The target is the protein component of bacterial ribonuclease P: MTKTPLMLRAAKDFAALQHSDRSRSDRLLVARFVSNGLDRTRFGISTGRRVGGAVVRNRIRRRVREGLRALVPRFVPGWDVLLVVRPASSTASQAELAQALERLLHKGGALQGEGIPR

The starting binder is a nanobody: QVQLQESGGGLVQAGGSLRLSCAASGSISGLIFMDWDRQAPGKQRELVATIFSDGRIDYADSVKGRFTISRDNAKNTVYLQMNSLKPEDTAVYYCNAALRISRNRAKRYWGQGTQVTVSS

The predicted pose of the binder on its target:
């Protein structure tokens, strides 16, 4: 059984998240949330040029997806979430990145379970 | 199983007020949050207001200062007080709730919606 996060693909879905009314952030990431009316939660990952070159940006996208995979059982359905990667993420450990994902998703209402993020 | 029923919608003139109710039947044990969304014709669904089980409250920027979400735990009911209504608030308003069903599973329940129409 695979635990793969669902990813956003359509340009209109990314555009919706640019006007999101719910946002949570920390040093590593910004998370934007839009209610999607579906029985599942989907993710987009955005990296800017300040994160690094193409190789660095592709690597951080893979690391973010890996961090999300660990959280799949705990997703609250019904969210489209845009994860905007901040430059500090390029030098963060995988543990730091995973903790940021967990904290921001919990604060935004997309993650259920224990762990009260600071 | 939880069922949600919205009420309180209708036609109101700009500047007026309405109070929406969302009554939950069944057990809401494991509640994570309840929120109001809205959707106008041809527009995307928009999150309006959320009340979390721990009491945290969140509002869309477009409604801050005009709308107030509240919860009556004894009645399992969430309210949306909408003041200073504008024509752009015209939409179908949907109540929904997120519940923890088991240790590793959550589910959302949606109401059928109530129409709010604000005339100029």
């Amino acid at each position: 059984m695979t635990k793969t996060p669902l990813m956003l693909r359509a340009a209109k879905d990314f555009a919706a998240l640019q006007h999101s009314d719910r946002s949570r952030s920390d040093r590593l990431l910004v998370a934007r949330f839009v209610s999607n009316g579906l029985d599942r939660t989907r993710f987009g990952i955005s990296t800017g040029r300040r994160v690094g070159g193409a190789v660095v940006r592709n690597r951080i996208r893979r690391r973010v997806r890996e961090g999300l995979r660990a959280l799949v059982p705990r997703f609250v359905p019904g969210w489209d979430v845009l994860l905007v990667v901040r430059p500090a993420s390029s030098t963060a450990s995988q543990a730091e990145l995973a903790q940021a994902l967990e904290r921001l998703l919990h604060k935004g209402g997309a993650l259920q379970g224990e762990g009260i993020p600071r | 199983q939880v069922q949600l029923q919205e009420s309180g919608g209708g036609l109101v003139q700009a500047g007026g007020s309405l109070r929406l109710s969302c009554a939950a039947s069944g057990s809401i044990s494991g509640l994570i949050f309840m929120d109001w969304d809205r959707q106008a014709p041809g527009k995307q669904r928009e999150l309006v207001a959320t009340i979390f089980s721990d009491g945290r409250i969140d509002y869309a920027d477009s409604v801050k200062g005009r709308f107030t979400i509240s919860r009556d735990n004894a009645k399992n009911t969430v309210y949306l007080q909408m003041n200073s209504l504008k024509p752009e608030d015209t939409a179908v308003y949907y109540c929904n709730a997120a519940l923890r069903i088991s240790r590793n599973r959550a589910k959302r329940y949606w109401g059928q919606g109530t129409q709010v129409t604000v005339s100029s």

The site on the target includes the basic side chains R22 and R24, a largely nonpolar stretch from P73 to W79, and a helix end at K107 and G108 that leads into a loop bearing Q112. Both chains are numbered sequentially, with no antibody numbering scheme. Every structure and binding effect here is computed, and none is measured. Each mutant is made from the best design so far, called the template, and compared with it.

Take F to M at position 33, D to E at 35 and R to I at 100. In the binder's CDR1, F33 rests against target V76, W79 and G109, and D35 grazes W79, while R100 in CDR3 hydrogen-bonds to target Q112. Do these replacements improve the fit? No, predicted binding is far worse. The mutant has no reliable pose, so contacts cannot tell us which replacement is responsible.

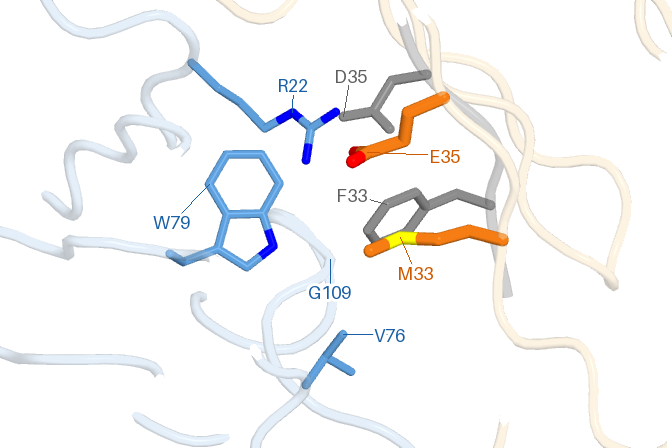
F to M at 33 and D to E at 35 near target V76, W79 and G109, with old side chains gray, new ones orange and target residues blue. The close-ups each come from a single predicted structure, whose polar contacts are dashed; a bond that most other predictions lack is treated as absent in the text.

Binder T50 hydrogen-bonds to target R22, F52 lies against target G109, and R105 brushes target P73 and Q112. What is the verdict on T to W at position 50, F to L at 52 and R to S at 105? Detrimental, by prediction, and no dependable pose emerges. Tryptophan may be too bulky beside R22, though its effect is not isolated.

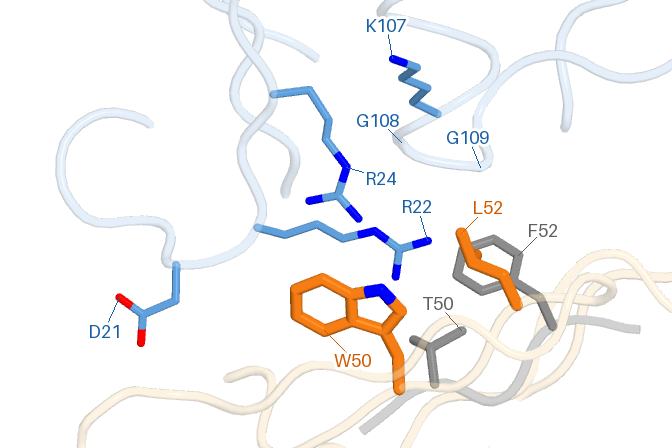
T to W at 50 and F to L at 52, with target R22, R24, G108 and G109.

In CDR3, N104 sits against target P73. Would you tag N to D at position 104 as better, worse or a tie? Worse, the calculation says. There is no trustworthy pose to inspect, but the two side chains are so alike in shape that the added negative charge is a plausible cause.

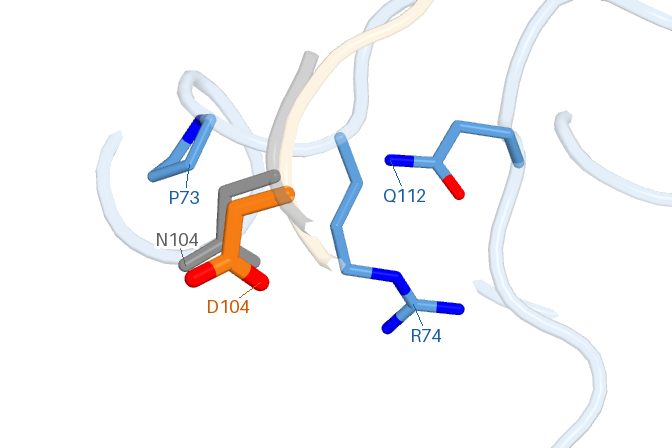
N to D at 104, with target P73, R74 and Q112.

Nearby, binder S102 only grazes target Q112. Where does S to T at position 102 land relative to the template? Above it in predicted binding, so T102 is carried forward. Its backbone now hydrogen-bonds to Q112, while binder W110 loses contact with target G37. Since the new bond uses the main chain, threonine may help by adjusting this particular loop's shape.

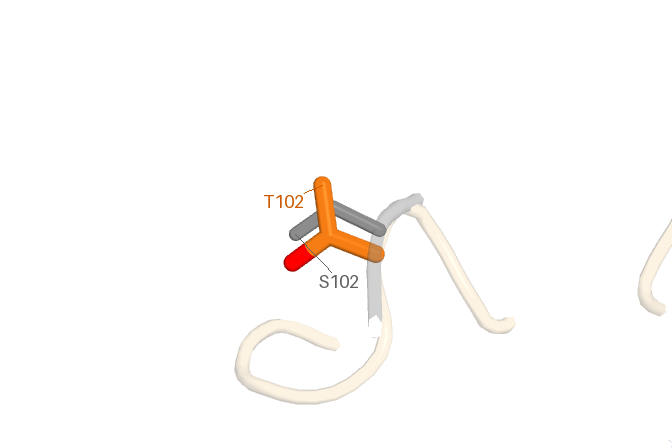
S to T at 102, with no target residue near enough to be drawn.

Binder D58 forms salt bridges with target R22 and R24, and R100 leans on target Q112. With D to N at position 58 and R to Y at 100, is binding expected to be tighter or looser? Much looser, and the mutant cannot be placed with confidence. Removing a negative charge beside two arginines could be costly, but so could the tyrosine.

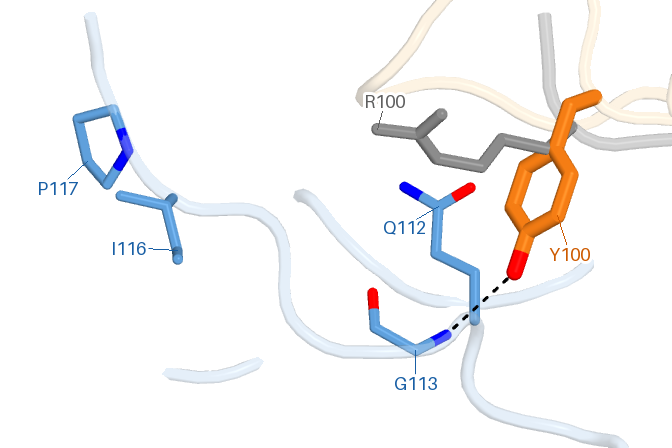
R to Y at 100, with target Q112, I116 and P117.

Binder A106 touches target V76, while binder R108 lies along target V76, P77 and W79 and hydrogen-bonds to the backbone of P77 and G78. Do A to W at position 106 and R to W at 108 improve complementarity? No, computed binding worsens greatly, with no reliable pose. Two large rings probably crowd this stretch, and tryptophan cannot reproduce arginine's array of hydrogen-bond donors.

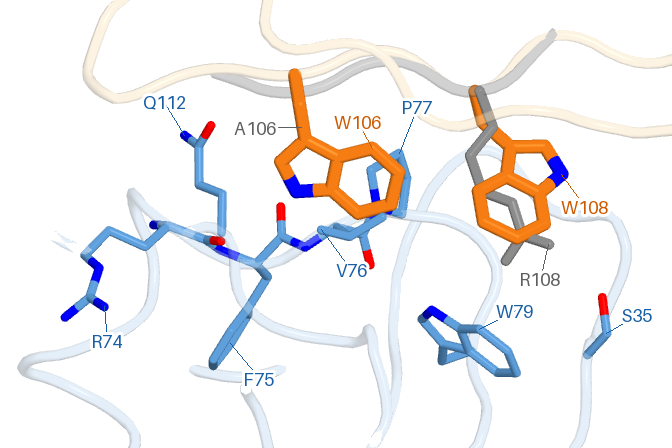
A to W at 106 and R to W at 108, laid onto the template's pose beside target V76, P77 and W79.

Return to binder R100, resting against target Q112. What is the verdict on R to Y at position 100 alone? Strongly detrimental in the model. Tyrosine still meets Q112, and binder R108 gains a hydrogen bond to target S35. However, binder F33 leaves target G109, and binder R56 and R103 lose their hydrogen bonds to target K107 and Q112, respectively. The ring seems to disturb the wider interface, and could account for the earlier loss without any help from position 58.

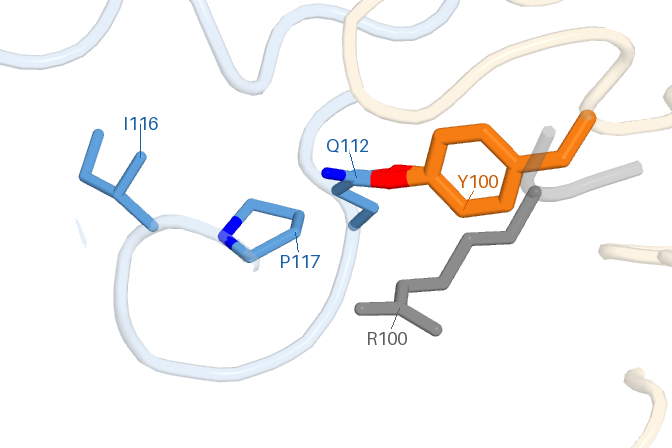
R to Y at 100, beside target Q112, I116 and P117.

In CDR2, R56 hydrogen-bonds to the backbone of target K107, and binder R100 still rests on target Q112. Is R to N at both positions 56 and 100 better, worse or a tie? Better, by prediction, and both enter the template. N56 has no steady contact, but N100 hydrogen-bonds to Q112 and touches target P117. Binder D35 gains a salt bridge to target R22, and Q112 picks up binder A106 and the backbone of R105 while releasing that of R103. Binder F33 and F52 lose target V76 and G109, respectively. A short amide may let CDR3 settle around Q112, although neither replacement is tested alone.

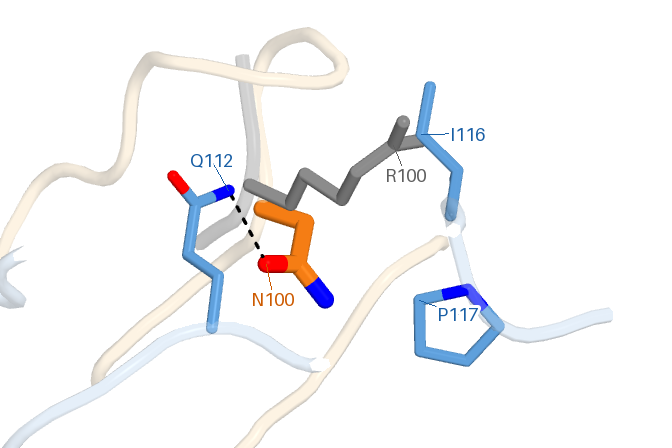
R to N at 100, with target Q112, I116 and P117.

The backbones of binder T102 and R105 now bond to target Q112, and binder R103 skims target R74, Q112 and I116. Where does a mutant with T to F at position 102 and R to Y at both 103 and 105 land? Below the template, as computed. Y105 keeps its backbone bond, F102 only brushes Q112, and Y103 finds no steady partner. The bond lost at 102 may contribute, with the new rings offering little in return.

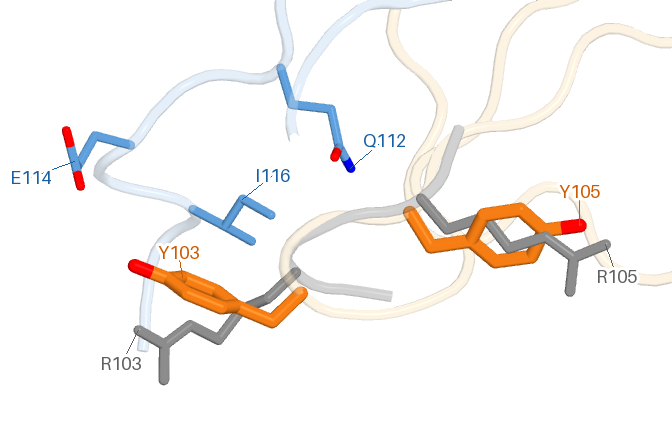
R to Y at 103 and 105, with target Q112, E114 and I116.

Binder T50 touches and hydrogen-bonds to target R22, and N104 lies against target P73. Can you tell whether T to F at position 50 with N to S at 104 binds more tightly or more loosely? Far more loosely, the model predicts. F50 touches R22 without the hydrogen bond, and S104 scarcely reaches P73 or target Q112. Binder F52 regains target G109, while L47 loses target W79. Either the missing hydroxyl at 50 or the shorter reach at 104 could matter.

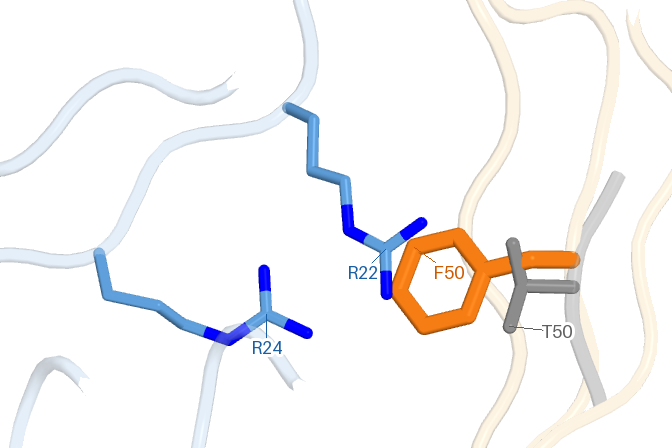
T to F at 50, with target R22 and R24.

Binder N56 has no steady partner, while T102 and R105 hold target Q112 through their backbones. Do N to R at position 56, T to S at 102 and R to S at 105 improve the interface? Yes, predicted binding improves, and all three are kept. Both serines retain the backbone bonds, and binder N104 adds its own to Q112. R56 again bonds to the backbone of target K107, despite the like charge of target R24 nearby. Binder L47 loses target W79, and target R22 loses its packing with T50 and its salt bridge with D58. Smaller side chains may help CDR3 wrap Q112, but the credit cannot be divided.

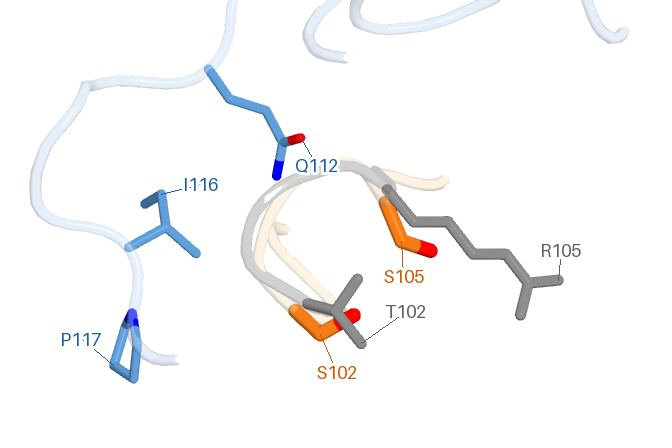
R to S at 105 and T to S at 102, with target Q112, I116 and P117.

Binder F52 now covers target G108, and the backbone of S102 bonds to target Q112. What is the verdict on F to L at position 52 with S to T at 102? Highly detrimental, by calculation. T102 keeps its bond, but L52 makes only glancing contacts. Binder T50 packs against target R22 again, while binder N104 and R108 lose hydrogen bonds to target Q112 and P77, respectively. Threonine helped in an earlier template, so suspicion falls on leucine, which lacks a flat ring to lay over glycine.

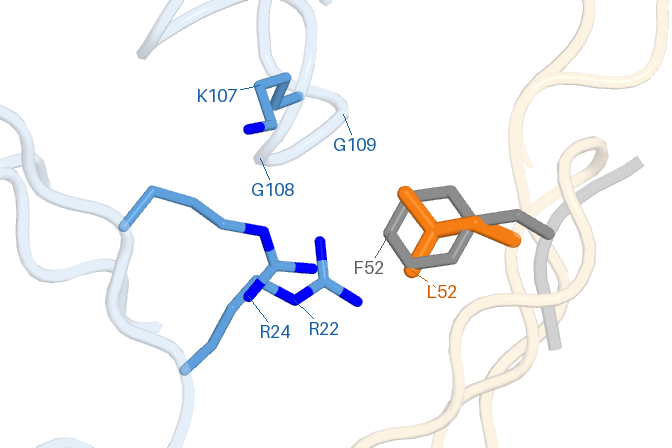
F to L at 52, with target R24, K107, G108 and G109.

Binder R56 bonds to the backbone of target K107 close to target R24, and binder R103 grazes target Q112. How would you tag R to K at positions 56 and 103: better, worse or a tie? A predicted tie, so the template stays. K103 grazes Q112 too, and K56 has no steady contact. Perhaps losing the hydrogen bond is offset by less repulsion from R24.

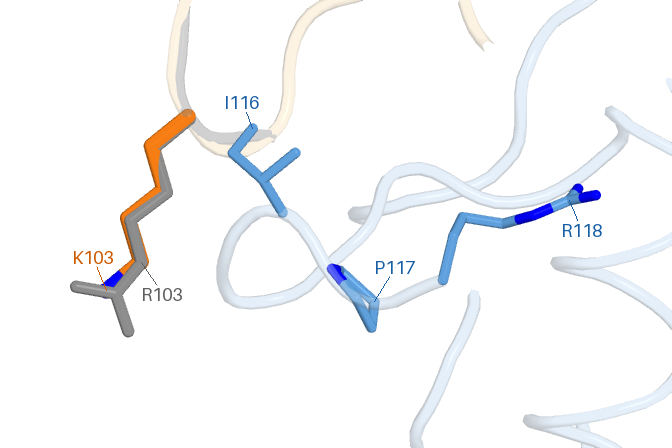
R to K at 103, with target I116, P117 and R118.

Binder N104 rests on target P73, and both it and S105 make backbone bonds to target Q112. Where do N to S at position 104 and S to F at 105 leave the mutant? Below the template in the prediction. F105 keeps its bond, whereas S104 only brushes both partners. Elsewhere, binder F33 regains target V76, binder D37 replaces R108 in bonding to target S35, F52 loses target G108, and binder E46 approaches the like-charged target D21. The weakened hold at 104 is a likely contributor.

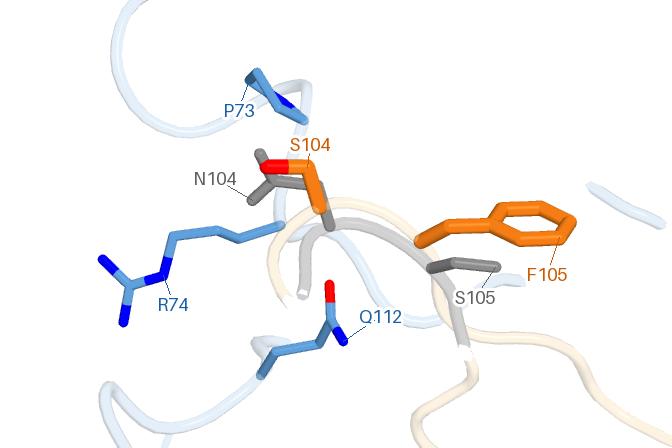
N to S at 104 and S to F at 105, with target P73, R74 and Q112.

Consider R to H at position 56, N to L at 100 and R to Y at 103. Binder R56 bonds to the backbone of target K107, N100 hydrogen-bonds to target Q112, and R103 skims that same glutamine. Would you expect tighter or looser binding? Far looser is the prediction, with no dependable pose. Leucine cannot make the amide's hydrogen bond, which is one possible cause.

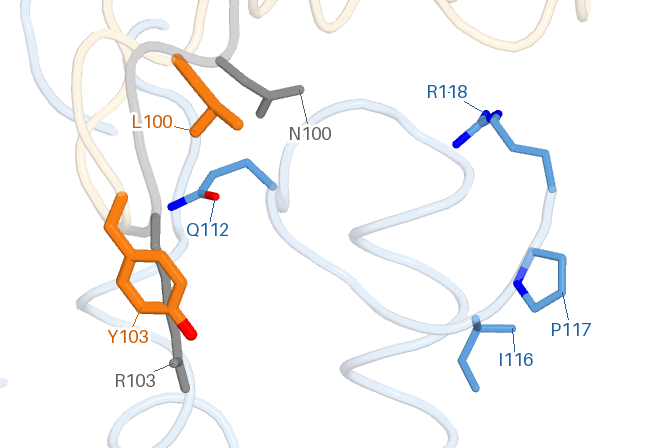
N to L at 100 and R to Y at 103, with target Q112, I116 and P117.

Binder F33 lies against target W79 and G109, and the binder's own K107 lightly touches target P77. Do F to M at position 33 and K to P at 107 improve complementarity? No, modelled binding falls sharply, and the pose is uncertain. The aromatic ring may be missed, or proline may distort the backbone between binder A106 and R108.

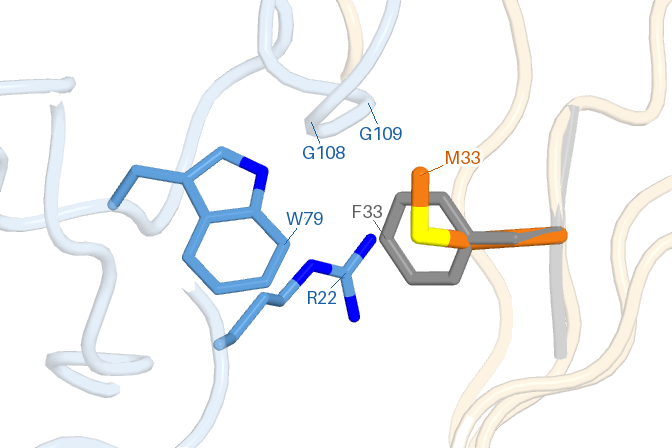
F to M at 33, laid onto the template's pose beside target W79, G108 and G109.

Binder R56, again, bonds to the backbone of target K107 while sitting near target R24. What is the verdict on R to Q at position 56 alone? Neutral, as computed, and arginine stays. Glutamine hardly touches either residue, which suggests that the arginine's hydrogen bond brings little net benefit.

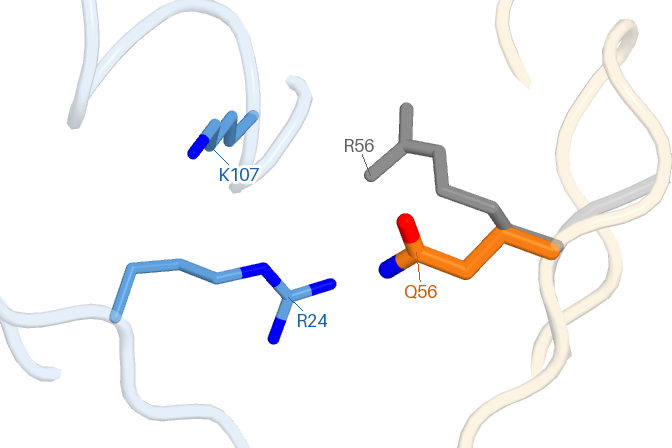
R to Q at 56, with target R24 and K107.

Binder A106 nestles against target V76 and Q112. Is A to H at position 106 better, worse or a tie? Far worse, by prediction. No reliable pose shows why, but a space that suits a methyl group probably cannot take a ring, in keeping with the earlier mutant carrying tryptophan here.

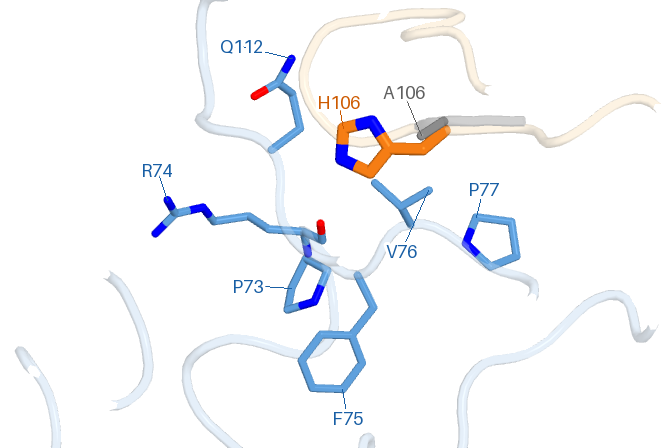
A to H at 106, with target P73, V76, P77 and Q112.

The best design overall is the mutant that restores R56 and S102 and introduces S105: QVQLQESGGGLVQAGGSLRLSCAASGSISGLIFMDWDRQAPGKQRELVATIFSDGRIDYADSVKGRFTISRDNAKNTVYLQMNSLKPEDTAVYYCNAALNISRNSAKRYWGQGTQVTVSS

It is predicted to bind far better than the starting nanobody, yet differs only by R to N at position 100 and R to S at 105.

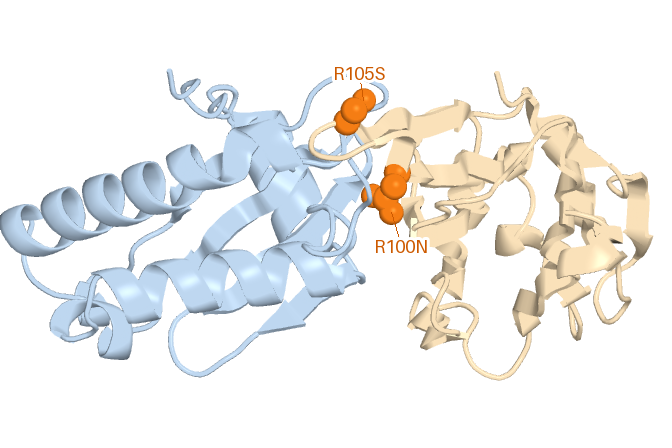
The final complex, with the target pale blue, the binder pale orange and side chains that differ from the start as orange spheres.

What, then, does this target want? The predictions favor a CDR3 that surrounds target Q112 with hydrogen bonds, from an asparagine side chain at 100 and the backbone at 102, 104 and 105. Small polar residues suit this loop: serine or threonine at 102, asparagine at 104 against target P73, and serine at 105. Along the target's V76 to W79 stretch, the favored binder has a tiny alanine at 106 and an arginine at 108 that both packs and bonds to the backbone.

Outside CDR3, the predictions favor aromatic rings at binder positions 33 and 52 against target W79, G108 and G109, a small hydroxyl side chain at 50 for target R22, and acids at 35 and 58 facing target R22 and R24. These preferences, like those at 105 and 108, rest on contacts and combined replacements, so they are less certain. Binder position 56 is tolerant, accepting lysine or glutamine. The clearest things to avoid, each predicted to weaken binding on its own, are tyrosine at 100, aspartate at 104 and histidine at 106.